# Mutating a nanobody against a PemK-like, MazF-like toxin

The target is a PemK-like, MazF-like toxin of a type II toxin-antitoxin system from Micrococcales.

Target sequence: MTKMLRGEVWRATVSEAGPKLWVVVSHNARNRGFDSVLAVRVTTTNKNAQLPTAFEVPPNECIHGWIMCDTLTEIWEDDLVEQSAVGAVSSAVMKPLESHLLAALGY

Starting nanobody, numbered sequentially along the chain: EVQLVESGGGLVQAGESLRLSCAASGSTFGINRWGWYRQPPGKQREGVAAIESGGSTYYAESVKGRFAISKANAKNTVYLQMNSLRPEDTAVYYCKVRLQGRSYWGQGTQVTVSS

Every structure and binding verdict here is a computed prediction, and none is a measurement.

## Arg102→Tyr

If the binder carried Arg102→Tyr, would its binding get stronger?

No, it is predicted to weaken. Arg102, in the binder's CDR3 loop, hydrogen-bonds to the backbone of target Gly33. The tyrosine variant cannot be placed reliably on the target, so its contacts are unknown. Giving up a positive charge near an acidic surface may contribute.

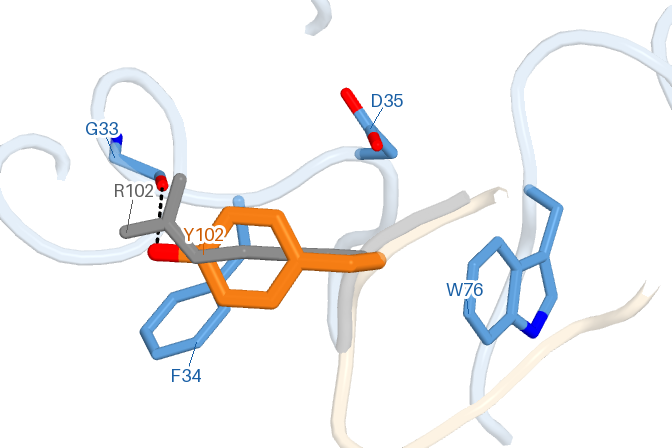
Arg102→Tyr is shown near target Gly33, Phe34, Asp35 and Trp76, with the old side chain gray, the new one orange and the target's residues blue. Each close-up shows one of several predicted models, with close polar atoms joined by dashes; the text counts only contacts that most of the models share.

## Arg98→Lys

Can Arg98→Lys be regarded as beneficial for engaging the target?

No, it is predicted to be detrimental. In CDR3, Arg98 lies against target Trp76 and forms salt bridges with Asp78 and Asp79. Lysine keeps the charge, yet no dependable binding mode emerges. This suggests a need for arginine's flat, branched tip, which can rest on a ring while reaching two carboxylates.

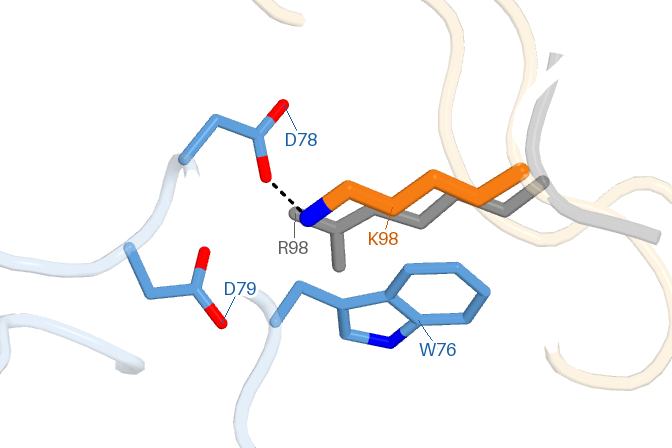
Arg98→Lys is shown with target Trp76, Asp78 and Asp79.

## Gly101→Leu

If only variants that improve binding are worth making, does Gly101→Leu qualify?

It doesn't; predicted binding goes down. Gly101 in CDR3 shares a backbone-to-backbone hydrogen bond with target Asp35, and with leucine the complex becomes uncertain. A bulky side chain may crowd this close approach or disfavor a bend that glycine allows.

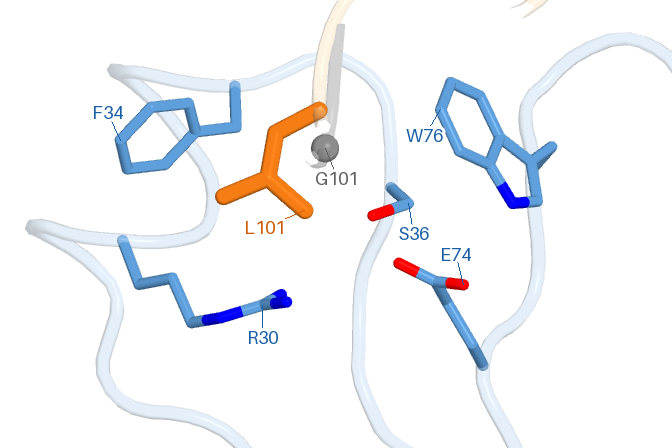
Gly101→Leu is shown among target Arg30, Phe34, Ser36, Glu74 and Trp76.

## Arg33→Leu and Leu99→Glu

Might a variant with both Arg33→Leu and Leu99→Glu bind more poorly?

Yes, poorer binding is expected. Arg33 in CDR1 only grazes target Asp79, as Leu99 in CDR3 does target Trp76, and the variant has no trustworthy placement. Both mutations make the binder more negative, which plausibly suits this acidic patch badly, but their effects cannot be separated.

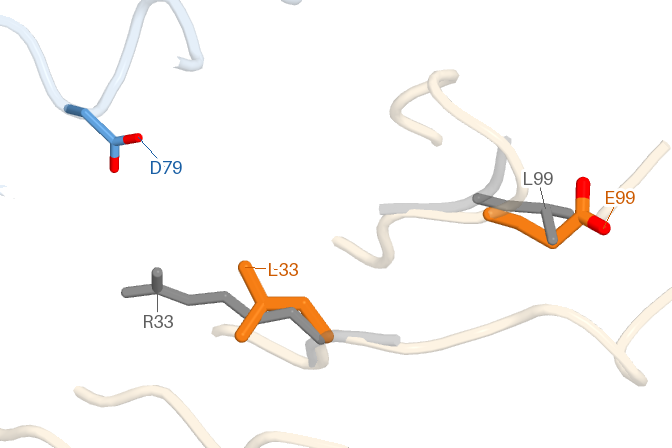
The Arg33→Leu and Leu99→Glu variant is laid onto the earlier design's pose, with target Asp79 drawn.

## Arg102→Tyr and Ser103→Tyr

Would binding get stronger if the binder carried Arg102→Tyr together with Ser103→Tyr?

Yes, it is predicted to strengthen, and this variant replaces the starting design as the running best. Both CDR3 positions keep their hydrogen bonds: 102 to the backbone of target Gly33, and 103, through its own backbone, to target Asp35. Tyr102 now also rests against target Phe34. Tyr103 nestles against target Asp35, Trp76 and Asp78, and hydrogen-bonds to the backbone of Glu77 and Asp78 and to the Asp78 side chain. Elsewhere, binder Arg33 gains a salt bridge with target Asp79.

Since Arg102→Tyr alone does worse, the gain probably depends on Tyr103 reaching surface that serine cannot, though the two tyrosines may cooperate.

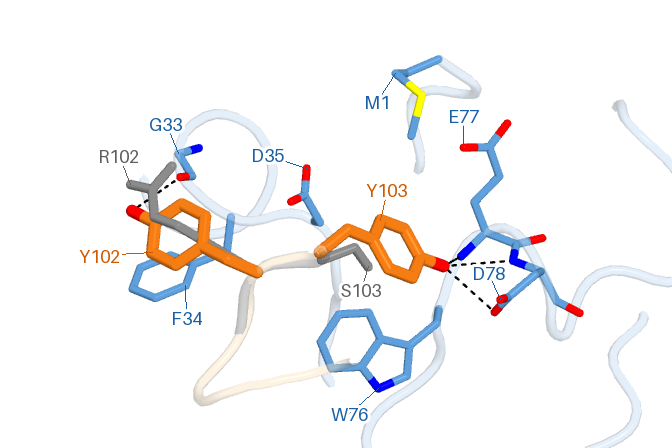
Arg102→Tyr and Ser103→Tyr are shown with target Gly33, Phe34, Asp35, Trp76, Glu77 and Asp78.

## Tyr58→Asn

Is Tyr58→Asn beneficial when added to the new running best?

No, it is predicted to be inconsequential and is not kept. Neither residue at this CDR2 position holds a lasting contact with the target, which likely explains the indifference. Binder Arg33 picks up a salt bridge with target Asp78, without evident benefit.

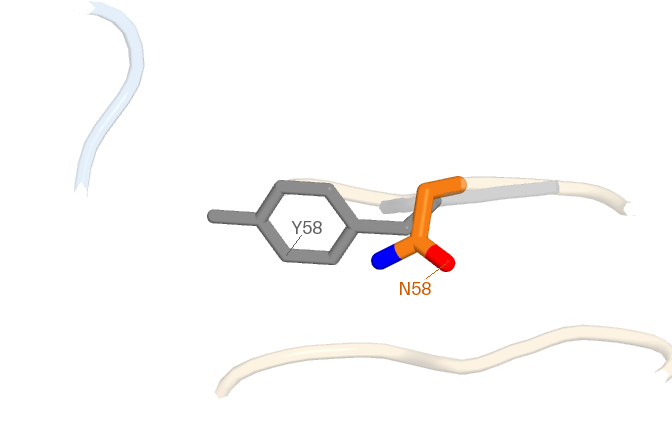
Tyr58→Asn is shown with no target residue close enough to draw.

## Glu52→Thr

Does Glu52→Thr qualify as a mutation that improves binding?

It doesn't; computed binding is flat, so Glu52 stays. Neither glutamate nor threonine at this CDR2 position engages the target consistently, although the salt bridge from binder Arg33 to target Asp78 appears here too. The removed negative charge may be too far from the acidic patch to matter.

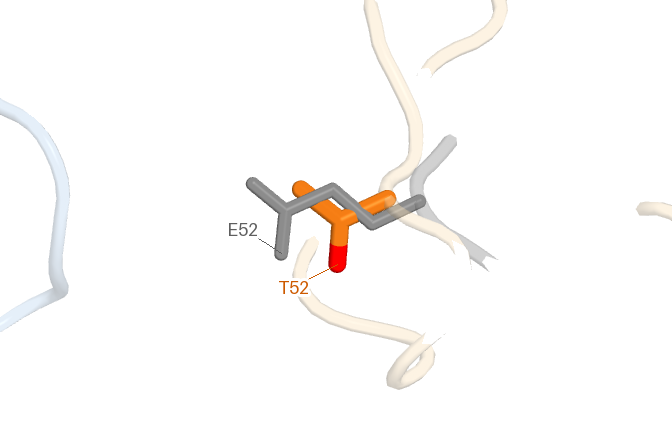
Glu52→Thr is shown without any target residue in drawing range.

## Lys96→His

Should the Lys96→His variant be expected to bind more poorly?

Yes, far poorer binding is expected. Lys96 in CDR3 forms a salt bridge with target Asp78, whereas the histidine variant finds no convincing fit. Histidine is shorter and mostly uncharged at neutral pH, so it may weaken the attraction, and its ring may also disturb the base of the loop.

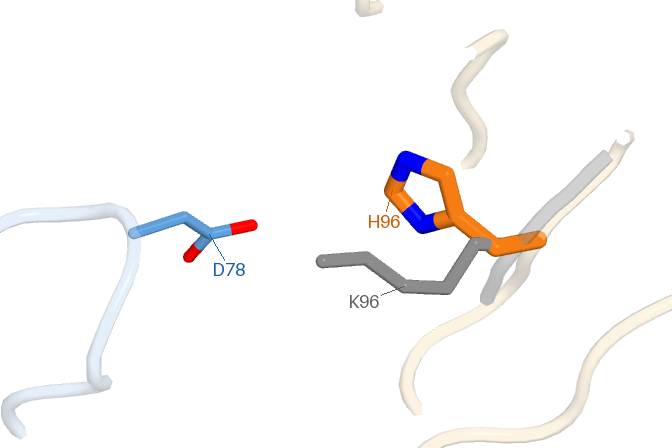
Lys96→His is laid onto the earlier design's pose beside target Asp78.

## Tyr103→Lys

With Tyr103→Lys, would the binder hold the target more strongly?

No, modelled binding weakens sharply. Tyr103 supplies packing and hydrogen bonds across target Asp35, Trp76, Glu77 and Asp78, and with lysine the binder's position is unresolved. A positive charge might seem suited to these acids, but a flexible chain apparently cannot replace a ring and hydroxyl that fit the site.

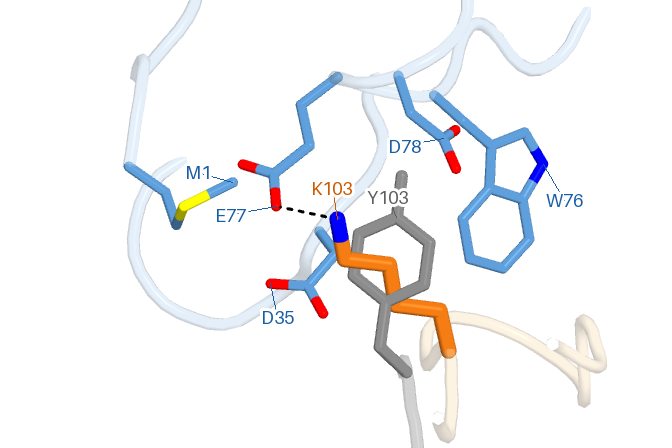
Tyr103→Lys is shown with target Met1, Asp35, Trp76, Glu77 and Asp78.

## Asn32→Ile and Tyr102→Thr

Can Asn32→Ile plus Tyr102→Thr be counted as beneficial?

No, the pair is predicted to be highly detrimental. Asn32 in CDR1 merely brushes target Glu74, while Tyr102 bonds to the backbone of target Gly33 and leans on Phe34. The new contacts cannot be read with confidence. Threonine may cover Phe34 poorly, but the isoleucine could share the blame.

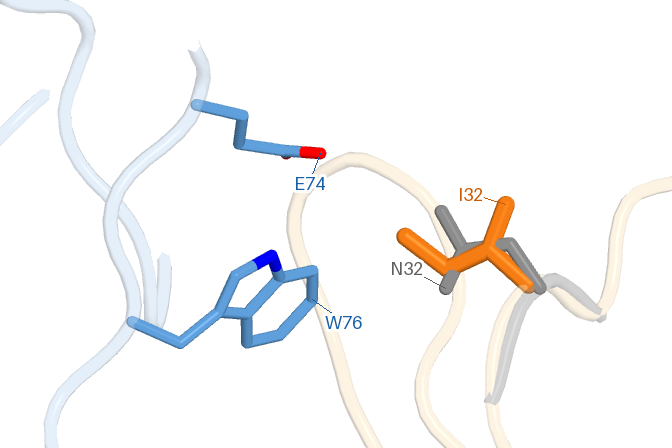
Asn32→Ile is laid onto the earlier design's pose near target Glu74 and Trp76.

## Leu99→Gly

On a budget reserved for improved binders, does Leu99→Gly qualify?

It qualifies; predicted binding goes up, and Gly99 joins the two tyrosines in the running best. This CDR3 position only skims target Trp76 before and after, so its own contacts do not explain the gain.

The changes lie elsewhere, around target Asp78. Binder Arg33 now presses against it, forms a salt bridge with it and hydrogen-bonds to its backbone. Meanwhile the binder's framework Tyr37 loses its hydrogen bond to Asp78, and Lys96 loses its salt bridge. Glycine may let the loop settle differently. The Lys96 bridge is dispensable in this arrangement, so its loss may not fully explain the histidine result.

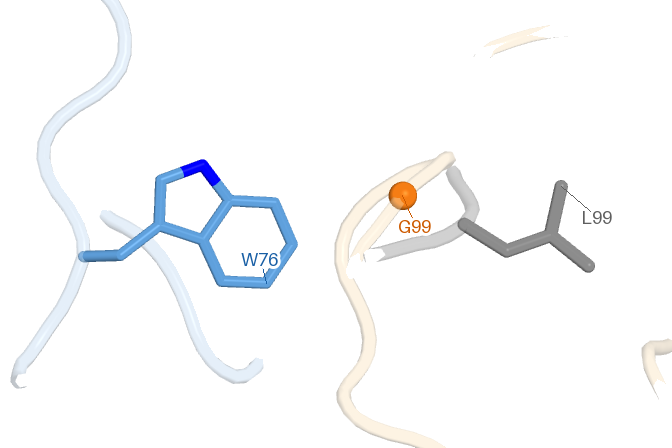
Leu99→Gly is shown next to target Trp76.

## Glu52→Thr with Gly99 in place

Might Glu52→Thr make this running best bind more poorly?

No; predicted binding is similar, and the mutation is again left behind. Position 52 still makes no persistent target contact with either side chain. Binder Ser56 gains a hydrogen bond to target Glu16, which seems to add little.

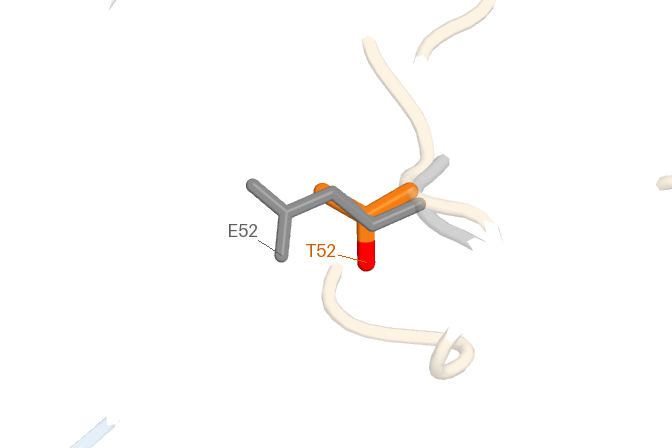
Glu52→Thr is shown with no target residue near enough to appear.

## Tyr102→Pro

If the binder carried Tyr102→Pro, would binding strengthen?

No, it is predicted to become much weaker. Tyr102 contacts target Gly33 and Phe34, and the proline variant yields no reliable complex. Proline removes the aromatic ring and the backbone NH, and it restricts the chain. That could distort the stretch where binder Gly101 and Tyr103 bond to target Asp35.

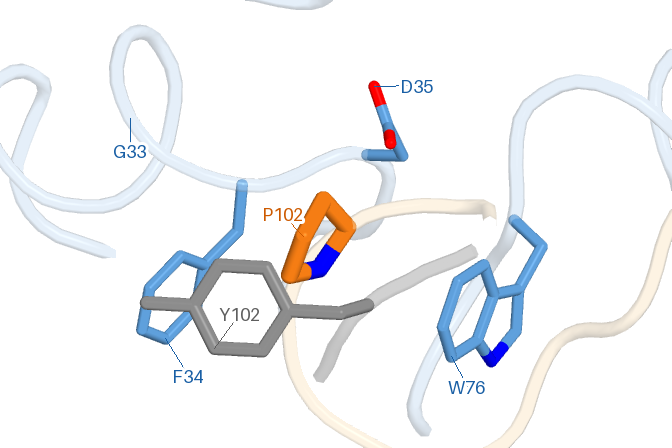
Tyr102→Pro is shown with target Gly33, Phe34, Asp35 and Trp76.

## Arg98→Lys with Gly99, Tyr102 and Tyr103 in place

Can Arg98→Lys be regarded as beneficial in the altered loop?

No, it is computed to be severely detrimental. Arg98 now lies against both Trp76 and Asp78 of the target and keeps its salt bridges with Asp78 and Asp79. Lysine again leaves the binding mode undefined. A loss in both backgrounds supports the inference that arginine's shape matters beyond its charge.

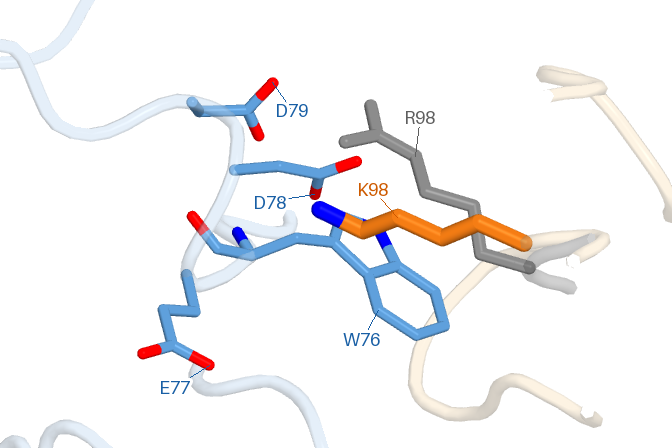
Arg98→Lys is laid onto the earlier design's pose with target Trp76, Glu77, Asp78 and Asp79.

## Tyr103→Phe

Does Tyr103→Phe earn a place among variants that improve binding?

It doesn't; predicted binding goes down. Phenylalanine keeps the backbone hydrogen bond to target Asp35 and sits against Asp35, Trp76, Glu77 and Asp78. However, the hydrogen bonds to the Glu77 and Asp78 backbone and to the Asp78 side chain vanish. Because only the hydroxyl is removed, those bonds probably account for part of tyrosine's value.

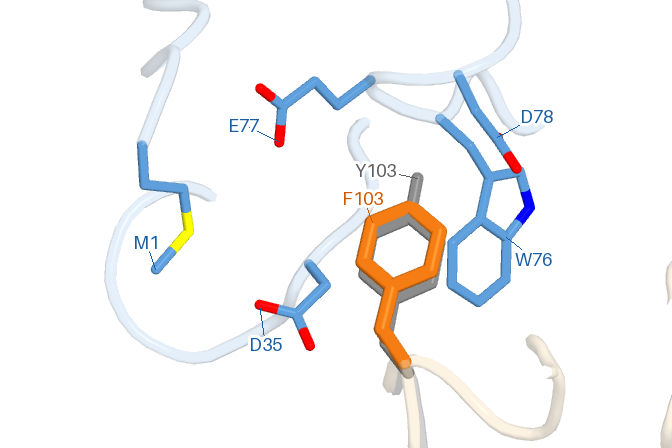
Tyr103→Phe is shown among target Met1, Asp35, Trp76, Glu77 and Asp78.

## Ser56→Asn

Might the Ser56→Asn variant bind the target more poorly?

No; similar binding is expected, and Ser56 stays. Both small polar residues at this CDR2 position make only glancing contact with target Glu16, so there is probably little to gain or lose.

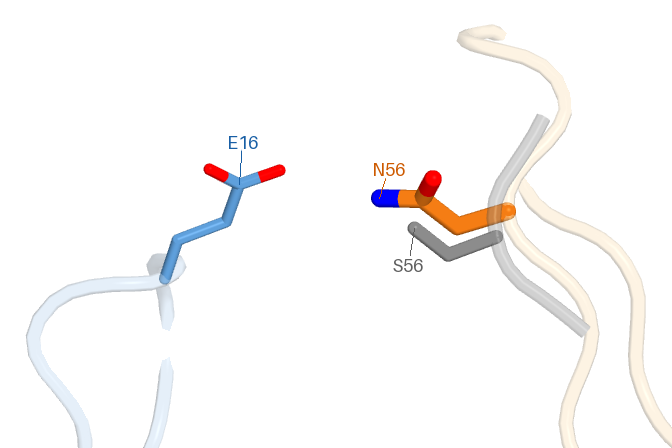
Ser56→Asn is shown near target Glu16.

## What does this target want from a binder?

The best design overall carries Leu99→Gly, Arg102→Tyr and Ser103→Tyr. It is predicted to bind far better than the start, with moderate confidence in the modelled interface.

Final sequence: EVQLVESGGGLVQAGESLRLSCAASGSTFGINRWGWYRQPPGKQREGVAAIESGGSTYYAESVKGRFAISKANAKNTVYLQMNSLRPEDTAVYYCKVRGQGYYYWGQGTQVTVSS

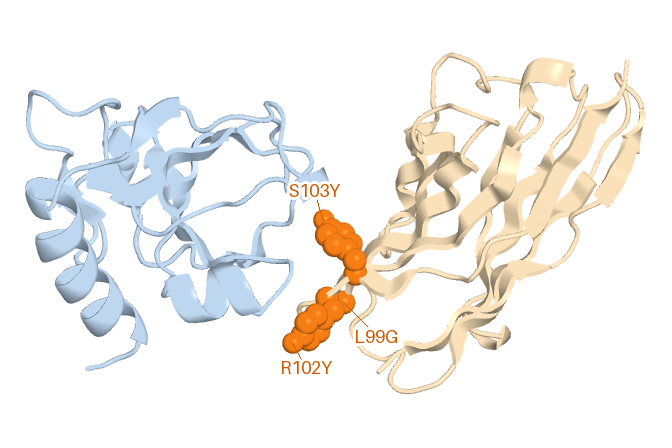
The whole final complex is shown with the target pale blue, the binder pale orange and the side chains that differ from the start as orange spheres.

The predictions favor a binder that meets target Trp76, Asp78 and Asp79 with both charge and shape. That means arginine at binder position 98, supported by Arg33, and tyrosine at 103, with its ring for packing and its hydroxyl for hydrogen bonds. Along target Gly33 to Asp35, they favor glycine at binder position 101 and tyrosine at 102, the latter when Tyr103 accompanies it. They also prefer glycine to leucine at 99, and lysine to histidine at 96, although the final model lacks the Lys96 salt bridge.

They disfavor lysine at 98 or 103, phenylalanine at 103, leucine at 101 and proline at 102, as well as the pairs Arg33→Leu with Leu99→Glu and Asn32→Ile with Tyr102→Thr. The mutations tried at CDR2 positions 52, 56 and 58 leave predicted binding about the same.